Target, a DNA methyltransferase: MDEIAVERVLRIVELVPAARVVAYGTVGAVADCSPRYVGRVMREFGSNVTWWRVVNAAGILPPEIFARARIHWEDEGTPHSHDRVERVAFVDVDELDELWRTHGIEPKCG

Starting antibody Fv, numbered sequentially along each chain: VH: EVQLVQSGAEVKKPGSSVKVSCKASGYTFTKYPISWVRQAPGQGLEWMGEIDPKSDTTYYAQKFQGRVTITADESTSTAYMELSSLRSEDTAVYYCARYEVLENVFEYWGQGTLVTVSS VL: NFMLTQPHSVSESPGKTVTISCTRSSGSIRTHFVQWYQQRPGSAPTTVIYRYDERPSGVPDRFSGSIDSSSNSASLTISGLKTEDEADYYCQSDDDIDYGYVFGGGTKLTVL

The two are predicted to dock like this:
Amino acid sequence: MDEIAVERVLRIVELVPAARVVAYGTVGAVADCSPRYVGRVMREFGSNVTWWRVVNAAGILPPEIFARARIHWEDEGTPHSHDRVERVAFVDVDELDELWRTHGIEPKCG
Amino acid sequence: EVQLVQSGAEVKKPGSSVKVSCKASGYTFTKYPISWVRQAPGQGLEWMGEIDPKSDTTYYAQKFQGRVTITADESTSTAYMELSSLRSEDTAVYYCARYEVLENVFEYWGQGTLVTVSS
Amino acid sequence: NFMLTQPHSVSESPGKTVTISCTRSSGSIRTHFVQWYQQRPGSAPTTVIYRYDERPSGVPDRFSGSIDSSSNSASLTISGLKTEDEADYYCQSDDDIDYGYVFGGGTKLTVL
């Protein structure tokens, strides 16, 4: 995977506020990559960032990490029903783009 | 130049299986995922599934879960799609296609393999 | 988990302009790139547009792509229509629930 593209995804994910979540496609729109690429980055490199704030469009994470994610959702007060984060918690592409524009630091080569 | 060359046409009976091959050349085989897409006569394109040859990770469309198996052999740079329990509605042209993740596109396609299921 | 809806057919005269729509039933068109493929009879599909509006090398600039957030749709526009543009056209995008891809139903373009 491209090291710069990976770091961009991870930095964007770190900007998602507590009690909020973002869909893979929304991260991808800001990072200029597909939701498939975002998913791969999260699986391979996401363990040290706020991975529980990145969900699919239904508000769901893979079953094997759901129990750990739910602990974070409860700690942060993230609106959820049992196994799914609610729509009200989603950051849309315009909000995430503004967070990136205002607070983001573009990764550098080297 | 990138090429995806598929195995030849097949005629199969209902209830049997078919295994179609897709030999890749002109690039590093493990760098790109390979998808399988089918097209029944007079119908549209239908994505079946994909393999990442580096990790052997597979994804399957829900419609084909349990009937399709996608594999890859790095030593021969060849991907395979096996469809089991064939029915007449599985008659289609089967394509392999290389997915370019950064460009979000099926940039290269095999020539297609006609599989006819008839009794 | 979602559909991409295209008109079944469109037709227009040589030299004119045609637009083929691709409407996404759920999830935002803004967060899932749309690609467009051309397929002539007996041939594999070929790419004419990717990432909403990018053209591969060798595709003429009379092919263009766009999106409209208010209708949640993408469009392929072909200007200066030529008889060789007569083909089937498919849009394609990413699934937002399950990892995978969805193709639109396809549009037959007839150049009268």
């Amino acid at each position: 995977m491209d090291e710069i593209a990976v770091e961009r995804v991870l930095r964007i994910v770190e900007l998602v506020p507590a009690a909020r979540v973002v869909a893979y496609g929304t991260v991808g729109a800001v990072a200029d990559c597909s939701p498939r690429y975002v998913g791969r980055v999260m699986r391979e490199f996401g363990s040290n960032v706020t991975w529980w704030r990145v969900v699919n469009a239904a508000g769901i994470l893979p079953p094997e990490i759901f129990a750990r994610a739910r602990i974070h959702w409860e700690d942060e007060g993230t609106p959820h029903s049992h196994d799914r984060v609610e729509r009200v918690a989603f950051v849309d592409v315009d909000e995430l783009d503004e967070l990136w524009r205002t607070h983001g630091i573009e990764p550098k080569c080297g | 130049e990138v090429q995806l060359v598929q195995s030849g046409a097949e005629v199969k009976k209902p209830g049997s299986s078919v295994k179609v091959s897709c030999k890749a050349s002109g690039y590093t085989f493990t760098k790109y995922p390979i998808s399988w897409v089918r097209q029944a006569p007079g119908q549209g394109l239908e994505w079946m599934g994909e393999i990442d040859p580096k990790s052997d990770t597979t994804y399957y469309a829900q419609k084909f879960q349990g009937r399709v198996t996608i594999t890859a052999d790095e030593s021969t740079s060849t991907a395979y799609m096996e469809l089991s329990s064939l029915r007449s509605e599985d008659t289609a042209v089967y394509y392999c296609a290389r997915y370019e993740v950064l460009e979000n596109v099926f940039e290269y396609w095999g020539q297609g393999t006609l599989v006819t299921v008839s009794s | 988990n979602f559909m991409l809806t295209q008109p079944h057919s469109v037709s227009e005269s040589p030299g004119k302009t045609v637009t083929i729509s691709c409407t996404r039933s759920s999830g935002s068109i803004r967060t899932h790139f749309v690609q467009w493929y051309q397929q002539r009879p007996g041939s594999a599909p070929t790419t004419v547009i990717y990432r909403y509006d990018e053209r591969p090398s060798g595709v003429p600039d009379r092919f263009s792509g766009s999106i409209d957030s208010s209708s949640n749709s993408a469009s392929l526009t072909i200007s200066g229509l030529k008889t060789e543009d007569e083909a089937d056209y498919y849009c394609q995008s990413d699934d937002d629930i399950d990892y995978g891809y969805v193709f639109g139903g396809g549009t037959k373009l007839t150049v009268l």

All structures and outcomes described here were computed, and statements about binding reflect the predicted quality of the interface, untested by experiment.

## Step 1: light Arg30Val

The starting Fv served as the first template, the best design so far, on which each variant was built and against which it was judged. Light Arg30Val removed a CDR-L1 arginine that lay against target Val93 and formed a salt bridge with target Asp94. The result was a large predicted loss. No reliable binding pose emerged, probably because a short, neutral valine could not supply the charge pair.

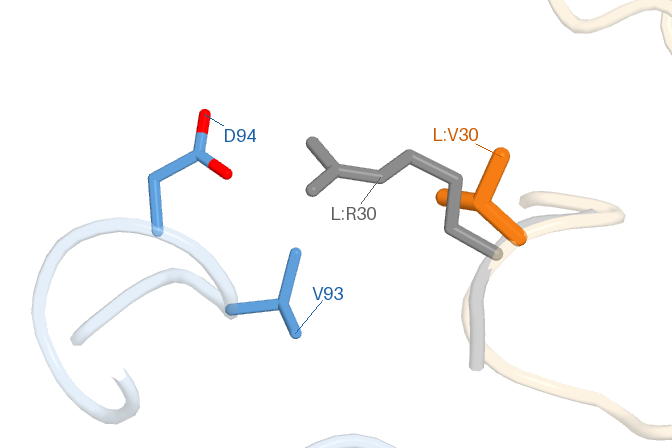
Light Arg30Val near target Val93 and Asp94, with the old side chain in gray, the new one in orange and target residues in blue. Here and below, any dashes link polar atoms that lie close in one sampled model; the description keeps to bonds found in a majority of the models.

## Step 2: light Arg51Trp

Light Arg51Trp replaced the CDR-L2 arginine that paired with target Asp32. It was predicted to destabilize the complex severely. The Fv could not be placed with confidence, suggesting that aromatic bulk was no substitute for a positive charge beside this carboxylate.

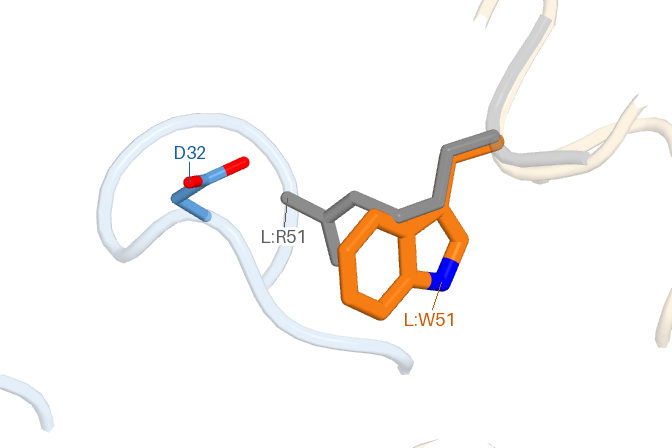
Light Arg51Trp, overlaid on the template's pose, with target Asp32.

## Step 3: heavy Asp52Tyr + light Arg51Asn

Heavy Asp52Tyr + light Arg51Asn changed a CDR-H2 aspartate with no consistent target contact, along with the partner of target Asp32. A large predicted loss followed, and the pose was again uncertain. Neither replacement was tested alone, but removal of the salt bridge would account for both this step and the previous one.

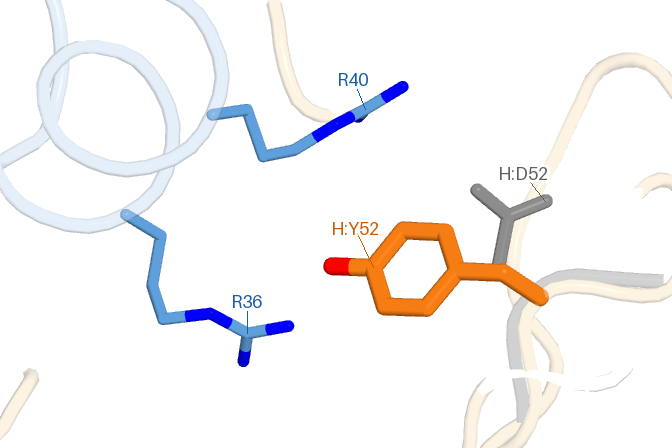
Heavy Asp52Tyr, overlaid on the template's pose, with target Arg36 and Arg40.

## Step 4: heavy Ser55Tyr

Heavy Ser55Tyr enlarged a CDR-H2 residue that had no regular partner on the target. The replacement was predicted to stabilize the complex and entered the template. The tyrosine rested against target Arg40, Arg43 and Glu44 and hydrogen-bonded to the glutamate. Heavy Lys54 also gained a salt bridge with target Glu44, and light Tyr99 a hydrogen bond to target Arg36. The ring probably spanned a gap that serine could not, covering the long side chains of this helix while delivering a hydroxyl to the carboxylate.

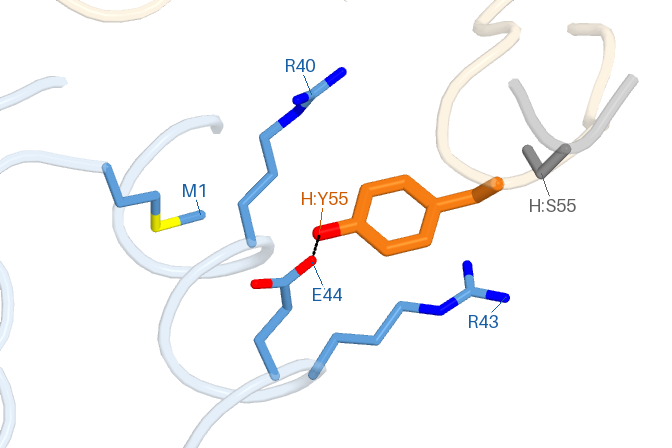
Heavy Ser55Tyr with target Arg40, Arg43 and Glu44, the earlier binder overlaid on the variant's pose.

## Step 5: heavy Asp52Tyr + heavy Tyr55Asp

Heavy Asp52Tyr + heavy Tyr55Asp exchanged two CDR-H2 side chains. In the current template, the aspartate formed salt bridges with target Arg36 and Arg40, and the tyrosine touched target Arg40, Arg43 and Glu44. The exchange brought a large predicted loss. Both new residues engaged only target Arg40, heavy Tyr52 by packing and heavy Asp55 by a salt bridge, while heavy Lys54, Val101 and Asn104 lost contacts. The placement of ring and charge appeared to matter more than their mere presence in the loop.

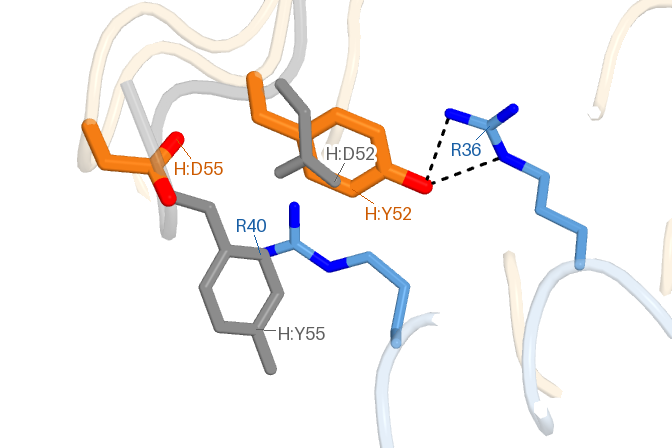
Heavy Asp52Tyr + heavy Tyr55Asp with target Arg36 and Arg40, the template overlaid on the variant's pose.

## Step 6: heavy Asn104Thr

Heavy Asn104Thr altered a CDR-H3 residue that sat against target Ser34 and hydrogen-bonded to it. This gave a predicted gain and was carried forward. Threonine only grazed the serine, so the contacts did not explain the improvement.

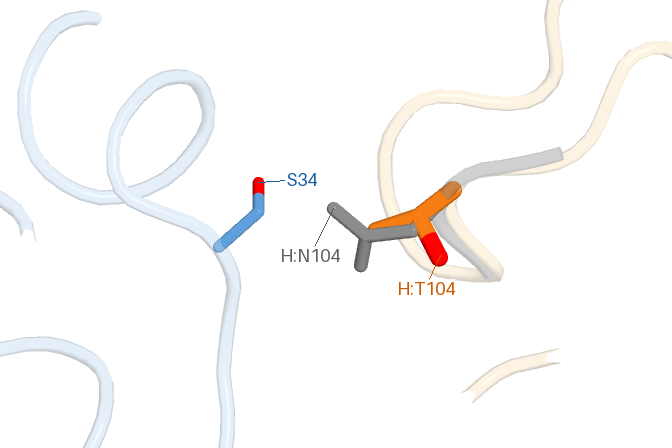
Heavy Asn104Thr beside target Ser34.

## Step 7: heavy Tyr99Leu + heavy Glu103Ser

In CDR-H3, heavy Tyr99Leu + heavy Glu103Ser replaced a tyrosine lying against target Arg36 and a glutamate with no persistent contact. The pair was predicted to stabilize the complex, and both joined the template. Heavy Leu99 and Ser103 made only marginal contact with target Arg36 and Ser34, respectively. However, the backbones of heavy Val101 and Leu102 gained hydrogen bonds to target Ser34. The loop may have settled more closely onto the target, although neither replacement could be credited separately.

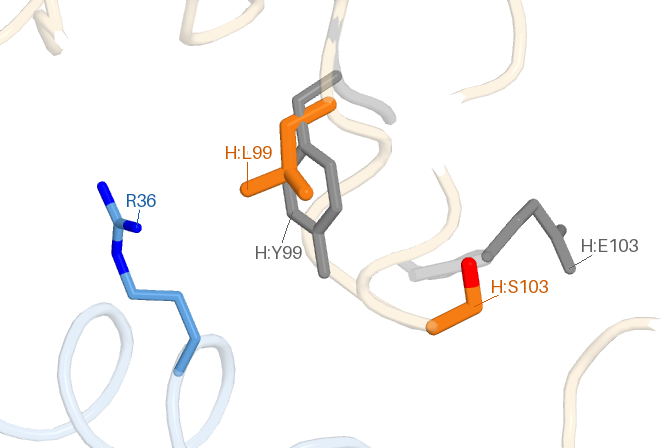
Heavy Tyr99Leu + heavy Glu103Ser with target Arg36.

## Step 8: light Thr31Phe

Light Thr31Phe changed the CDR-L1 residue resting on target Gly25. The predicted loss was large. Phenylalanine reached target Gly25, Thr26, Ala29 and Val93, but light Arg30 no longer packed against target Val93, nor light Asp94 against target Pro35. The ring probably made its extra contacts by displacing its neighbors.

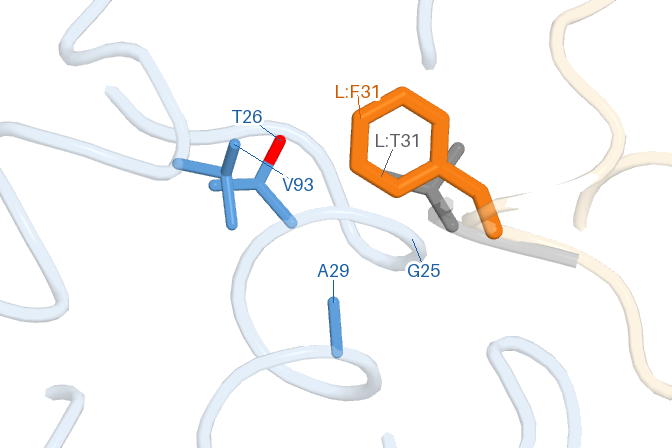
Light Thr31Phe with target Gly25, Thr26, Ala29 and Val93.

## Step 9: light Phe33Ser

Light Phe33Ser removed a CDR-L1 ring that covered target Asp32, Cys33 and Ser34. It was predicted to destabilize the complex greatly. Serine kept no steady hold on the target and was presumably too small to cover this loop.

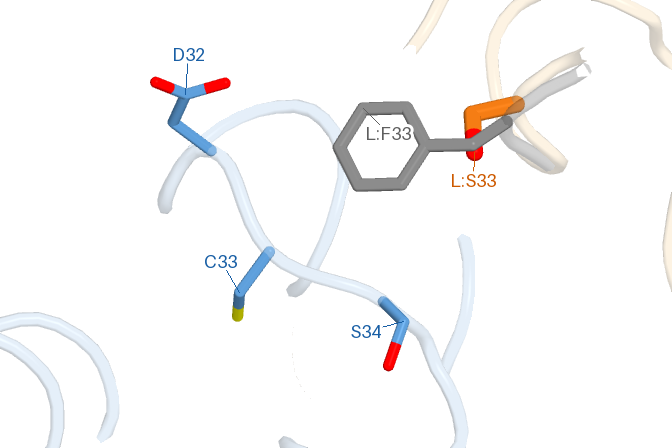
Light Phe33Ser with target Asp32, Cys33 and Ser34.

## Step 10: heavy Leu102Phe + light Thr31Val

Heavy Leu102Phe + light Thr31Val altered two contact positions. The leucine packed against target Cys33 and Tyr37 and shared a main-chain hydrogen bond with target Ser34, while the threonine touched target Gly25. Predicted stability was essentially unchanged, and the template was retained. Both new residues preserved those contacts, although light Asp94 lost its packing with target Pro35. Valine, unlike phenylalanine, is close to threonine in size, which may explain why light position 31 accommodated it.

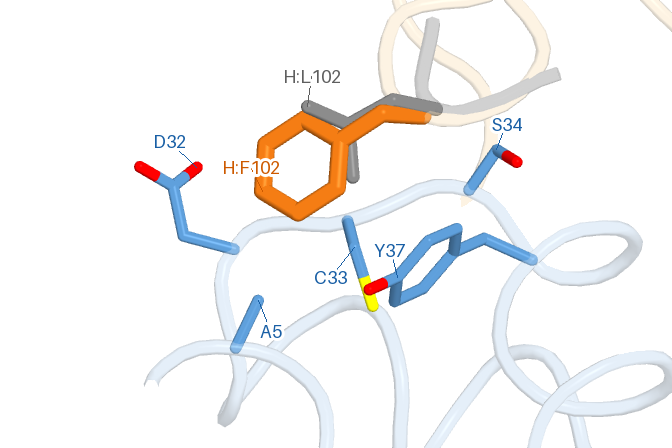
Heavy Leu102Phe with target Cys33, Ser34, Tyr37 and nearby residues.

## Step 11: heavy Ser103His

Heavy Ser103His enlarged a residue that only brushed target Ser34. The prediction was about neutral, so serine stayed. Histidine was equally peripheral, and added packing between heavy Thr104 and target Ser34 brought no evident benefit. Neither side chain at heavy position 103 seemed to contribute much directly.

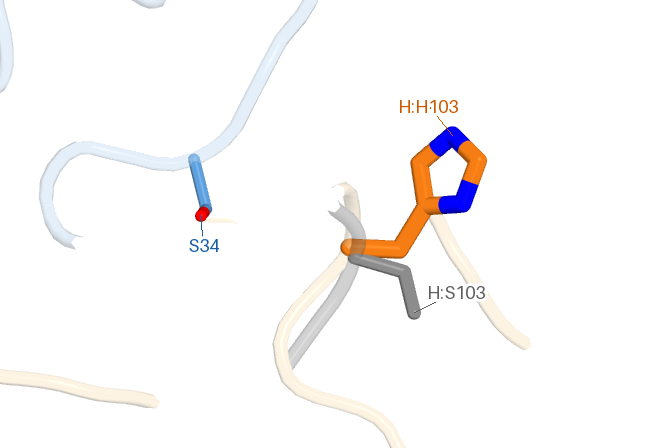
Heavy Ser103His near target Ser34.

## Step 12: heavy Lys31Asn

Heavy Lys31Asn removed a CDR-H1 charge in glancing contact with target Arg40. There was no clear predicted gain or loss, and it was not adopted. Asparagine made similarly faint contact, consistent with a position at the rim of the interface.

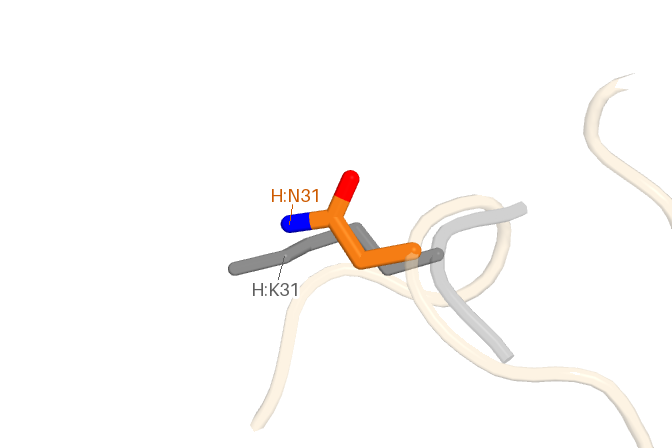
Heavy Lys31Asn, with no target residue close enough to be drawn.

## Step 13: heavy Glu50Ala + heavy Asp52Gln

Heavy Glu50Ala + heavy Asp52Gln neutralized two CDR-H2 carboxylates. Both had paired with target Arg36, and the aspartate also with target Arg40. The combination was predicted to destabilize the complex sharply. No dependable pose was obtained, probably because the arginines lost their countercharges, though the share of each replacement remained unresolved.

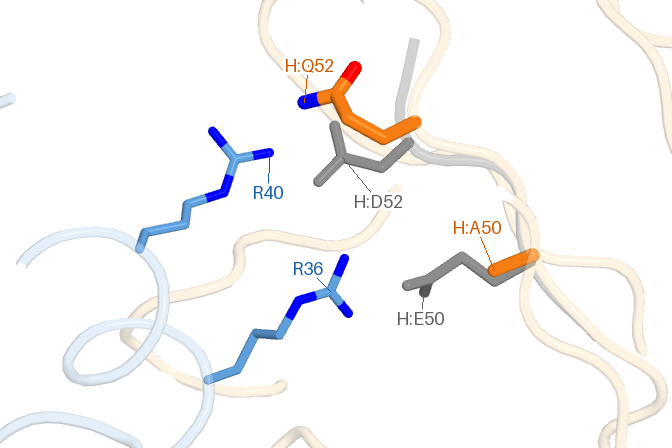
Heavy Glu50Ala + heavy Asp52Gln, overlaid on the template's pose, with target Arg36 and Arg40.

## Step 14: heavy Pro33Glu

Heavy Pro33Glu replaced a CDR-H1 proline that scarcely reached target Arg36 and Arg40. Predicted stability stayed about level, and the template stood. Glutamate formed salt bridges with both arginines, and heavy Thor104 gained packing against target Ser34 and Arg36. Meanwhile, target Arg40 lost its salt bridge with heavy Asp52 and its packing with heavy Tyr55. The added acid apparently redistributed interactions without net benefit.

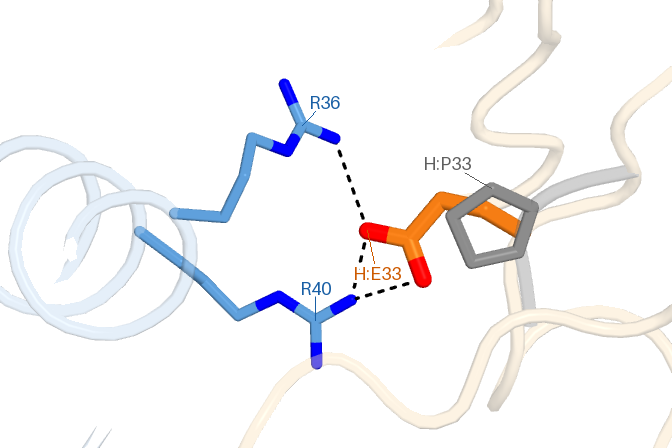
Heavy Pro33Glu with target Arg36 and Arg40.

## Step 15: heavy Tyr55Ser + light Arg30Val

Heavy Tyr55Ser + light Arg30Val replaced the tyrosine on target Arg40, Arg43 and Glu44 and the arginine on target Val93 and Asp94. Together they produced a large predicted loss. Serine had no lasting contact, valine merely skimmed target Ala29, and light Tyr101 lost its hydrogen bond to target Arg36. New packing between light His32 and target Pro35 did not compensate. Steps 1 and 4 suggested that both replacements contributed.

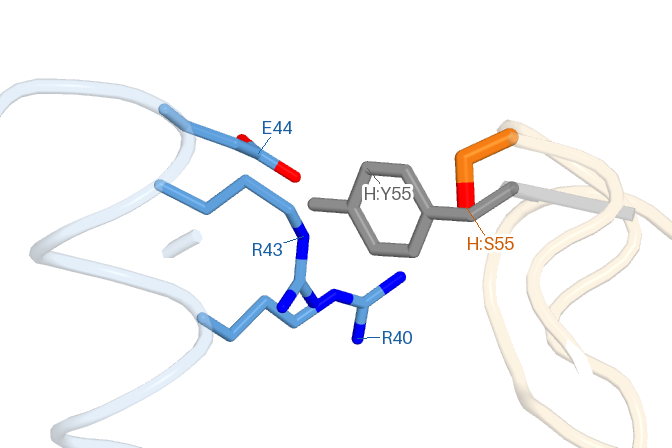
Heavy Tyr55Ser with target Arg40, Arg43 and Glu44.

## Overall design and target preferences

The best design was the template from step 7, carrying Ser55Tyr + Tyr99Leu + Glu103Ser + Asn104Thr in the heavy chain and an unchanged light chain. It showed a large predicted gain over the start and a confidently modelled interface.

Final sequence: VH: EVQLVQSGAEVKKPGSSVKVSCKASGYTFTKYPISWVRQAPGQGLEWMGEIDPKYDTTYYAQKFQGRVTITADESTSTAYMELSSLRSEDTAVYYCARLEVLSTVFEYWGQGTLVTVSS VL: NFMLTQPHSVSESPGKTVTISCTRSSGSIRTHFVQWYQQRPGSAPTTVIYRYDERPSGVPDRFSGSIDSSSNSASLTISGLKTEDEADYYCQSDDDIDYGYVFGGGTKLTVL

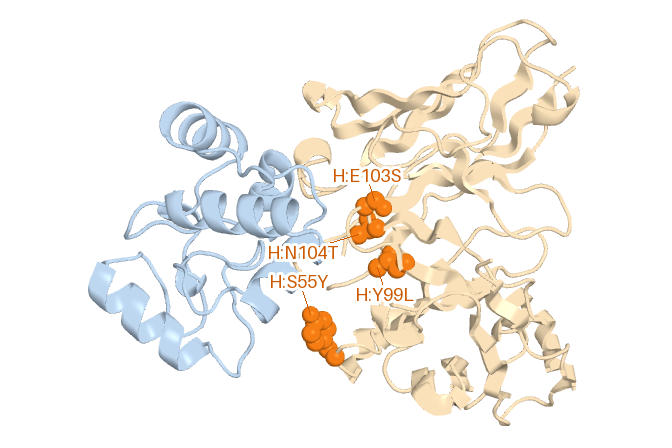
The final complex, with the target in pale blue, the binder in pale orange and side chains differing from the start as orange spheres.

The predictions favored complementary charges: acids at heavy positions 50 and 52 facing target Arg36 and Arg40, and arginines at light positions 30 and 51 facing target Asp94 and Asp32, respectively. They also favored aromatic rings at two sites, heavy Tyr55 on the target helix bearing Arg40, Arg43 and Glu44, and light Phe33 on the target loop from Asp32 to Ser34. In the preferred CDR-H3, heavy Leu99, Ser103 and Thr104 made little direct contact, while hydrophobic residues at heavy positions 101 and 102 lay against target Tyr37 and hydrogen-bonded to target Ser34 through their backbones.

The replacements tried at heavy positions 31 and 33, phenylalanine at heavy 102 and histidine at heavy 103 appeared to be tolerated. The predictions disfavored removing the charge pairs, shrinking either key ring to serine, or exchanging the acid and ring in CDR-H2. At light position 31, opposite target Gly25, they favored a compact threonine or valine over a bulky ring, even though the ring touched more of the target.